The starting design was a 66-residue minibinder with two helices joined by an aspartate-rich loop. It could not be placed reliably on its target, an ANTAR domain-containing protein from an unclassified Streptomyces. All structures and binding outcomes described here were computed, and none were measured.

Target sequence: MRDQENPRPSDEAGELEEKVAELRRAVVSHAVVDQAVGVVVAYCGLAPDAARDVLDDISRDSGTELRSVSERLVRWPHEGRLPDDLRRPLEAALDRRRGDTP

Starting binder sequence: SLSKEEIIIKALRRHDDINDKLLKIIDEIEDDDDDDDEEIEKLERLLSSIGFAIGAEIVKYLRNNS

Modelled complex:
Amino acid sequence: MRDQENPRPSDEAGELEEKVAELRRAVVSHAVVDQAVGVVVAYCGLAPDAARDVLDDISRDSGTELRSVSERLVRWPHEGRLPDDLRRPLEAALDRRRGDTP
Amino acid sequence: SLSKEEIIIKALRRHDDINDKLLKIIDEIEDDDDDDDEEIEKLERLLSSIGFAIGAEIVKYLRNNS
């Protein structure tokens, strides 16, 4: 009985499970990147879009994934300092943008 | 009266709290046998409304606390 009006075309439950997993990953991934943008905005005085470009530059220059860069940047206000291996690419990214802020 | 670091940390905590609530809603969808499409649409709307860059919120807060 059971599945007559709602026949399962093999993977309908699997598709829902995948969508839920995707939403979960998006929440986690979106959160840390947005937080890192906020940290850069606060410390560097950039608009959010420019701060995101700075994150992208740091990721590219250091060969480190954006998520990993973001996780490290979020620790900055908690630790009160930024490690040198992030500070140098951050400063380079800021120099490339030089005074785009008012 | 809050320091810059305290303002940033407060904004990060607020953002974490909102994300924890989203994850809880996602868990409820997984556990529910009812129509999950409606719950997913609610989540997508919540995610869209929370998707503001936290940086814009920090700047606004710092300006208002001068």

Our model estimated that H15->Q, in the binder's first helix, diminished binding. Neither version settled on the target, so contacts could not explain the difference. The starting design remained the current lead.

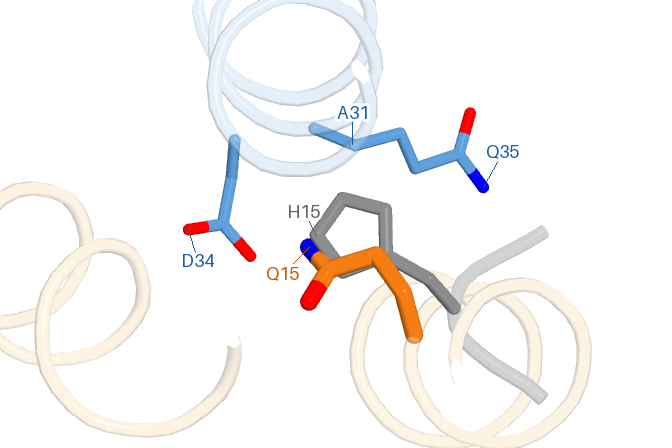
H15->Q near target A31, D34 and Q35, with the old side chain in gray, the new one in orange and target residues in blue. Here and below, any dashes link polar atoms that lie close in one sampled model; only those that persist from model to model count as bonds in the text.

Predicted binding after I9->L + D35->N + G55->H improved, and the binder took up a defined position. In its first helix, L9 lay against target P77 and H78, while N35 in the loop only grazed target L16. In the second helix, H55 hydrogen-bonded to the backbone of target D34 and rested against V37 and P48. Histidine offers a ring and a polar group that glycine lacks, although no substitution could be credited alone. This candidate became the current lead.

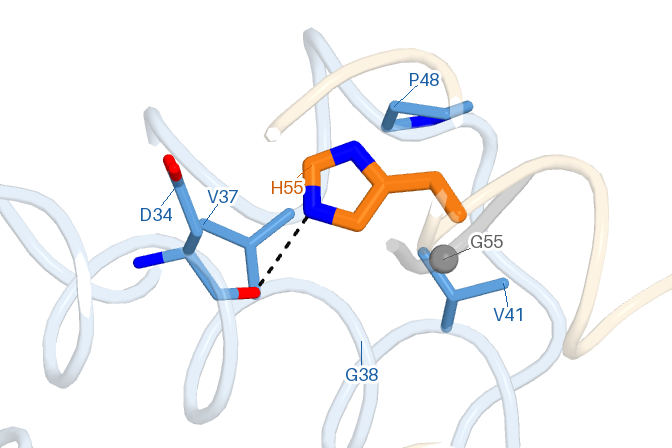
G55->H beside target D34, V37, G38, V41 and P48.

In the L9->F + N19->Q + L62->F candidate, the modelled interaction was greatly weakened and no reliable placement remained. The original residues had met target P77 and H78, V27, and A42, respectively. All three replacements were larger, so crowding was a possible cause. The candidate was dropped.

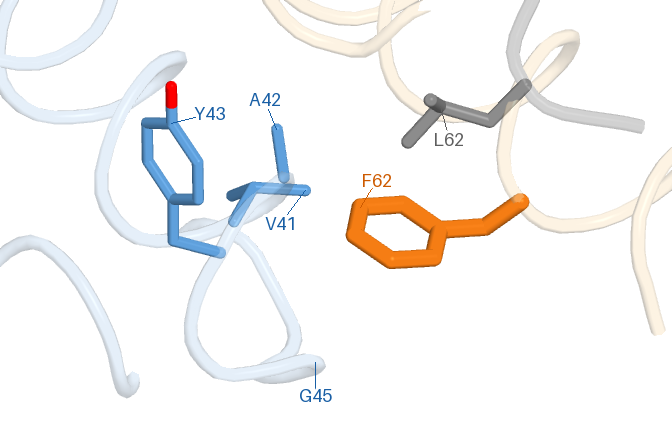
L62->F laid onto the earlier design's pose, with target V41, A42, Y43 and G45.

With E30->F + L47->I applied, binding was expected to stay about flat. Loop residue 30 gave up a salt bridge to target R24 and spread its nonpolar contact from V20 to L16 and L23 as well. In the second helix, residue 47 moved from target A26 and V27 to L23, V27 and H30, while binder L43 lost target L23. Gains and losses may have cancelled, and the current lead was kept.

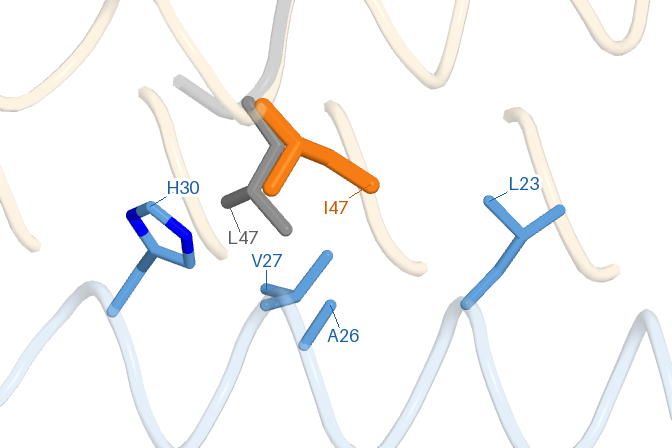
L47->I among target L23, A26, V27 and H30.

L12->F + V59->L was flagged as probably binding more tightly than the current lead. In the first helix, L12 had reached only target Q35, whereas F12 also covered V39, V74 and P77. In the second, V59 had just brushed target V41, whereas L59 sat against V41 and P48. Binder L22 also gained target V27. The larger side chains plausibly buried more nonpolar surface, and both were carried forward.

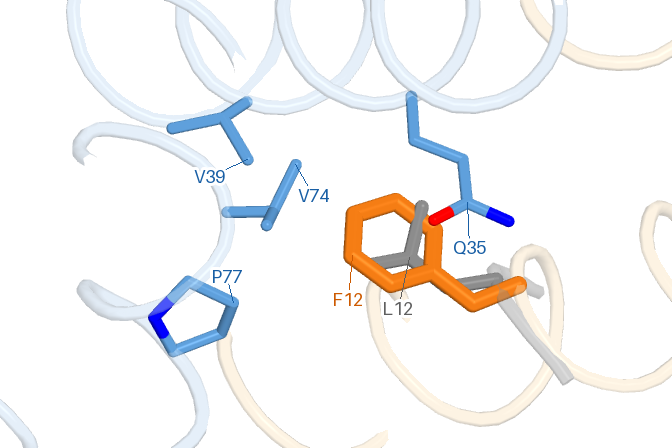
L12->F with target Q35, V39, V74 and P77.

After E5->Q, the predicted affinity was higher. Near the start of the first helix, E5 had hydrogen-bonded to target Y43 and touched Y43 and P77. Q5 stayed against P77 and bonded to its backbone instead, and binder I8 gained target V39. An amide can donate a hydrogen bond to a backbone carbonyl, which a charged carboxylate cannot, and this may explain the gain. The substitution was retained.

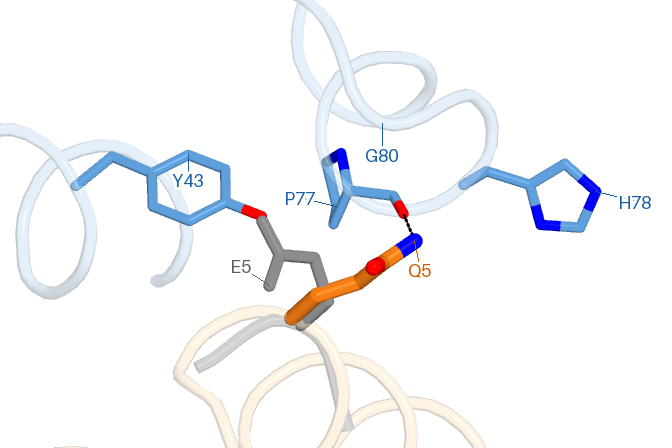
E5->Q near target Y43, P77, H78 and G80.

Our model estimated that Q5->D + L22->F + I29->K sharply diminished binding. The shorter, acidic D5 lost the hold on target P77, and K29 in the loop lost isoleucine's contacts with target L16 and V20. In the first helix, F22 touched target V27 as leucine had. Binder I8 and D36 also lost contacts. The damage could not be assigned to one substitution, and none was kept.

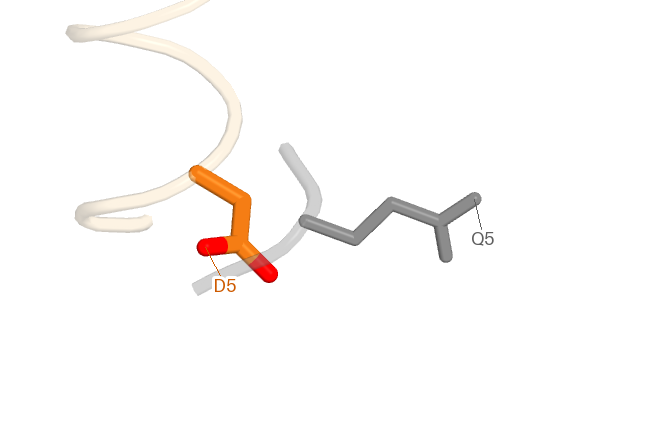
Q5->D with the old binder laid onto the new pose and no target residue close enough to draw.

Computed binding after F12->D + L22->F + I40->M was much reduced, and the binder no longer had a dependable position. Previously, F12 had covered target Q35, V39, V74 and P77, L22 had met V27, and I40 in the second helix had met target K19 and L23. Placing a charge on the largely nonpolar patch under residue 12 was a plausible cause, but it was not tested alone. The current lead stood.

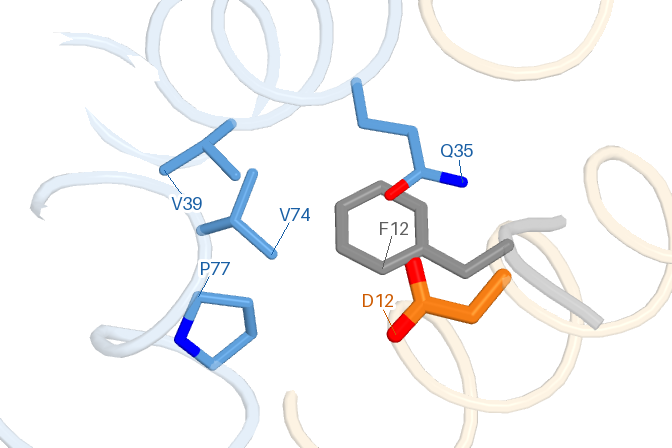
F12->D laid onto the earlier design's pose, with target Q35, V39, V74 and P77.

In the I54->L candidate, the predicted interaction was strengthened. I54, in the second helix, had made only marginal contact with target D34 and Q35, whereas L54 sat firmly against both. Leucine branches farther from the backbone and suits helices better, which may have improved the fit. Elsewhere, binder D36 and E39 formed salt bridges with target K19, and binder I26 gained V20. Binder F12 lost target V74 and P77, and binder D36 lost L16. This candidate became the current lead.

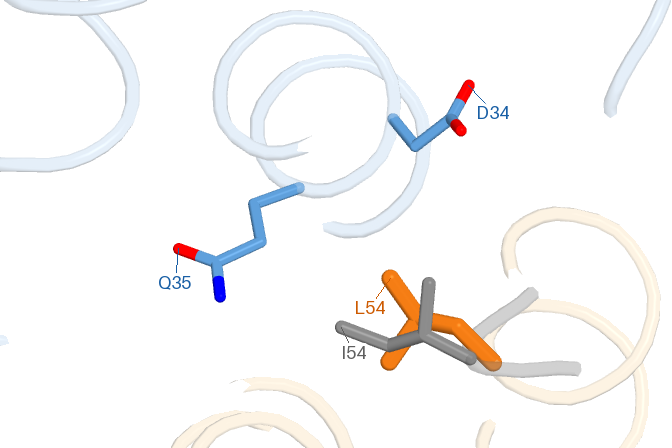
I54->L against target D34 and Q35.

With L22->F + E39->K applied, binding was expected to fall steeply, and the binder shifted on the target. F22 still met target V27. K39, early in the second helix, touched target L16 in place of the salt bridge to K19, and binder D36 lost its bridge too. Repulsion between the lysines was a reasonable inference. However, L22->F had also appeared in two earlier candidates that fared badly, so it remained a suspect. Neither substitution was kept.

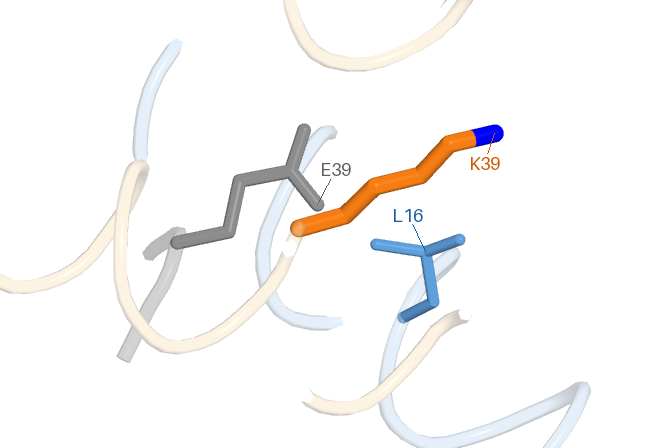
E39->K near target L16, with the old binder laid onto the new pose.

I26->T + E30->L was flagged as probably binding more loosely than the current lead. Late in the first helix, T26 kept target L23 and hydrogen-bonded to R24, but lost V20. Binder L30 lay across target L16, E17 and V20, where glutamate had only skimmed L16. The salt bridge to target K19 passed from binder D36 and E39 to D37, and binder L43 lost V27. The new contacts apparently did not cover these losses, and the candidate was set aside.

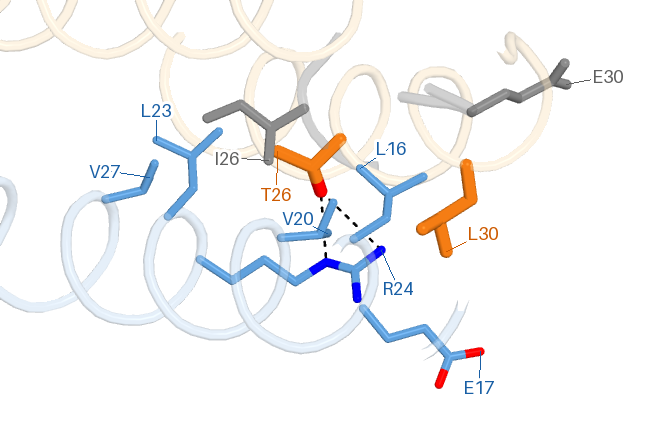
I26->T + E30->L with target L16, E17, V20, L23, R24 and V27.

After L23->M + E30->S + D33->A, the modelled affinity was far lower. In the first helix, M23 kept leucine's contacts with target R24 and V27. S30 touched target V20 and hydrogen-bonded to R24, while loop residue 33 had no lasting partner in either form. Binder I26 lost target V20, and binder D36 and E39 lost K19. Removing two acids may have lessened attraction to target K19 and R24, but the contacts did not account for so large a drop. The current lead was unchanged.

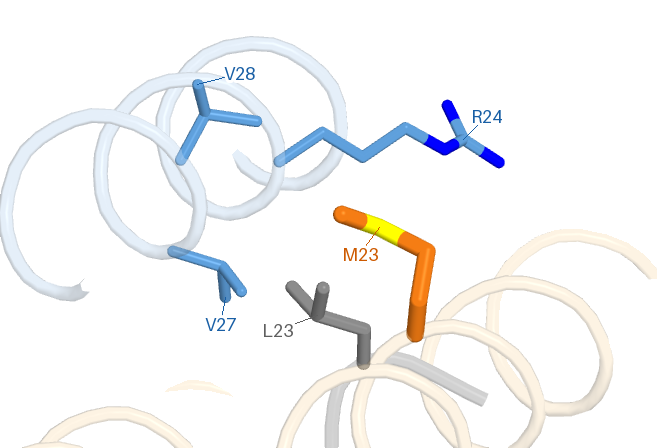
L23->M beside target R24, V27 and V28.

Our model estimated that D33->Q diminished binding. Neither side chain engaged the target consistently, so any effect was probably indirect, through the loop's charge or shape. Binder E30 gained target V20 and a salt bridge to R24, but binder I26 lost V20, and binder D36 and E39 again lost K19. The aspartate was retained.

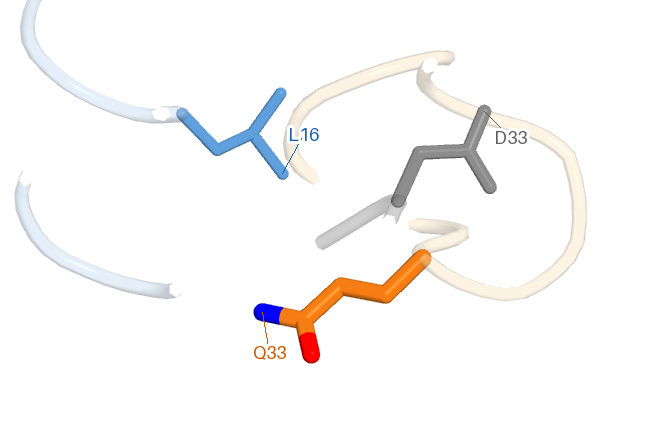
D33->Q near target L16, with the old binder laid onto the new pose.

Predicted binding after D17->A + E30->L was reduced. Residue 17, in the first helix, stayed clear of the target in both forms. L30 again covered target L16, E17 and V20, and binder D37 again replaced D36 and E39 as the partner of target K19. Added nonpolar contact at position 30 had thus brought no net gain in any candidate, although it was never tested alone. Both substitutions were discarded.

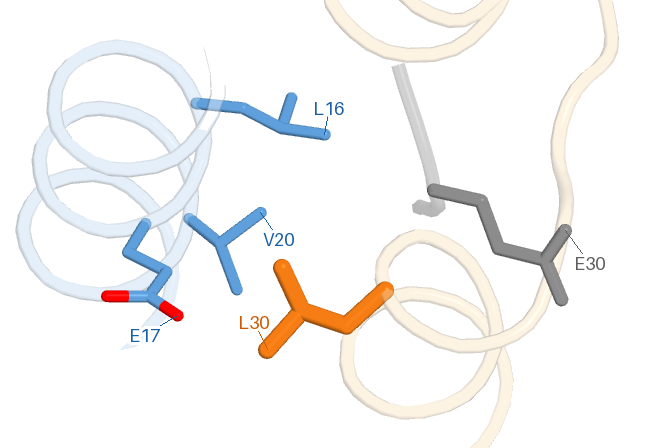
E30->L with target L16, E17 and V20.

In the G51->A candidate, the computed interaction was weakened. The added methyl group, in the second helix, pressed against target D34, which glycine had only grazed. Binder K4 lost its hydrogen bond to the backbone of target A42, and binder I26 and D36 lost V20 and K19, respectively. The helix may have needed glycine to approach the target closely, and glycine was kept.

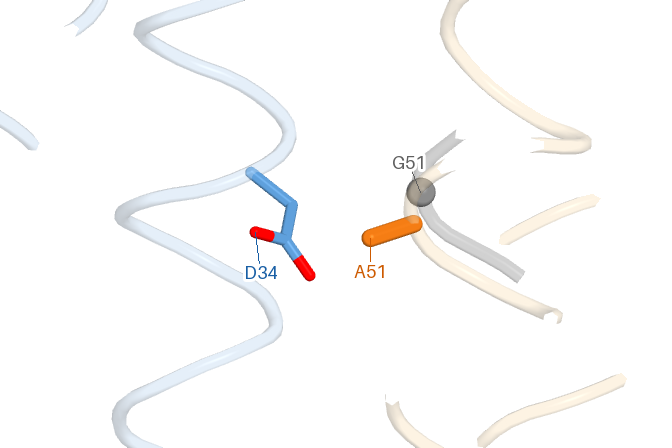
G51->A facing target D34.

With K4->F applied, binding was expected to drop sharply. At the start of the first helix, K4 had hydrogen-bonded to the backbone of target A42 and lain along Y43. F4 touched both but could not make that bond, which suggested that a donor mattered more here than a ring. The distant salt bridges from binder D36 and E39 to target K19 were also lost. The current lead held.

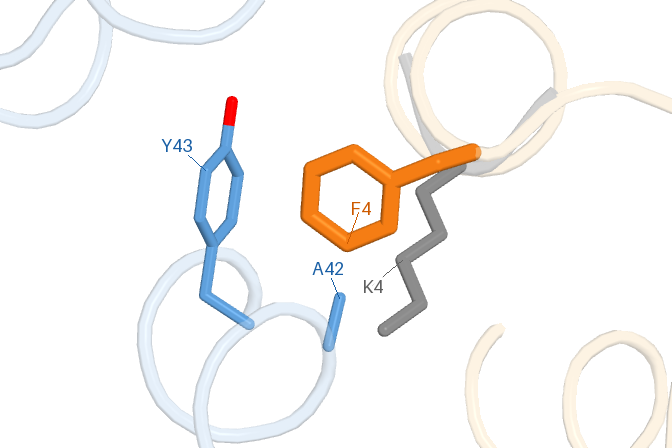
K4->F against target A42 and Y43.

L54->N was flagged as probably binding far more loosely than the current lead. N54 touched target D34 and hydrogen-bonded to its backbone, but lost Q35. Binder F12 regained target V74 and P77, while binder L43 lost V27 and binder D36 and E39 lost K19. Together with the isoleucine result, this suggested a preference for a nonpolar, helix-favoring side chain spanning target D34 and Q35. Leucine stayed.

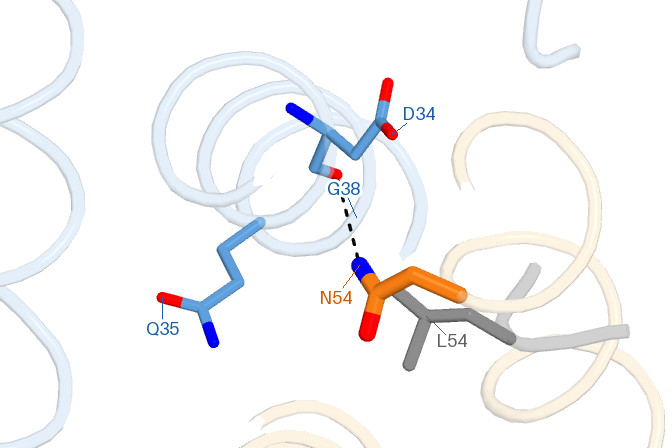
L54->N with target D34, Q35 and G38.

After E39->D, the predicted affinity was lower. Aspartate kept the charge but no longer bridged to target K19, probably because it was too short. Binder E44 lost its hydrogen bond to target H30. Binder D36 also lost K19, although that bridge vanished in so many candidates that it may simply have been fragile. The substitution was not adopted.

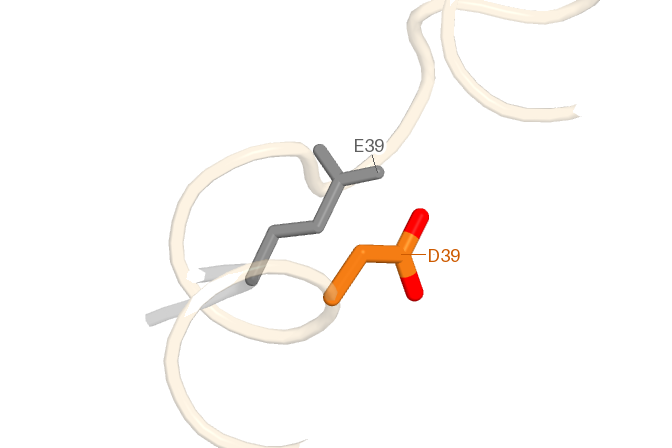
E39->D with the old binder laid onto the new pose and no target residue close enough to draw.

The best design was therefore the candidate that introduced I54->L, carrying in total E5->Q + I9->L + L12->F + D35->N + I54->L + G55->H + V59->L. It was predicted to bind far better than the starting design, through a confidently modelled interface.

Final binder sequence: SLSKQEIILKAFRRHDDINDKLLKIIDEIEDDDDNDDEEIEKLERLLSSIGFALHAEILKYLRNNS

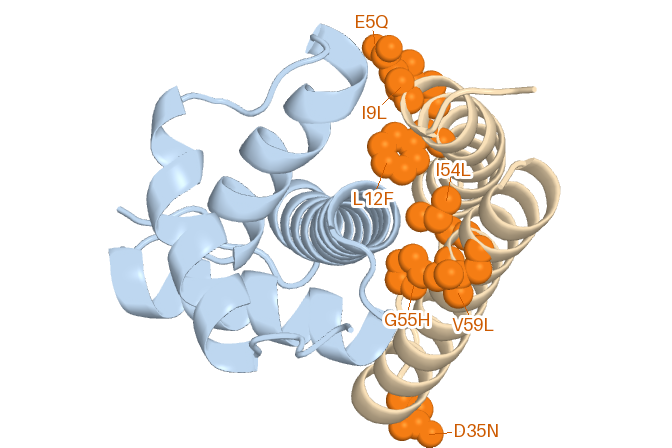
The whole final complex, with the target in pale blue, the binder in pale orange and side chains that differ from the start as orange spheres.

Overall, the predictions favored two helices laying nonpolar side chains along the target's helical surface. Binder I8, L9 and F12 covered the region around target V39, Y43 and P77. Binder L22, L23, I26, L43 and L47 covered the stretch from target V20 to H30, and binder L54, I58, L59 and L62 followed target D34 to P48. Single substitutions supported leucine at binder position 54 and glycine at 51.

The favored polar residues were hydrogen-bond donors facing the target's backbone, with binder K4 at A42, Q5 at P77 and H55 at D34. Binder H15 and D16 bonded to target Q35. Acids in and around the binder's loop complemented target K19 and R24, with glutamate preferred to aspartate at position 39 and aspartate to glutamine at 33.

The predictions disfavored an aromatic ring at binder position 4, asparagine at 54 and even a methyl group at 51. Less certainly, because these were tested only in combination, they disfavored aspartate at 5 or 12, lysine at 29 or 39, and phenylalanine at 9, 22 or 62. Added contact alone was not a reliable sign of better predicted binding.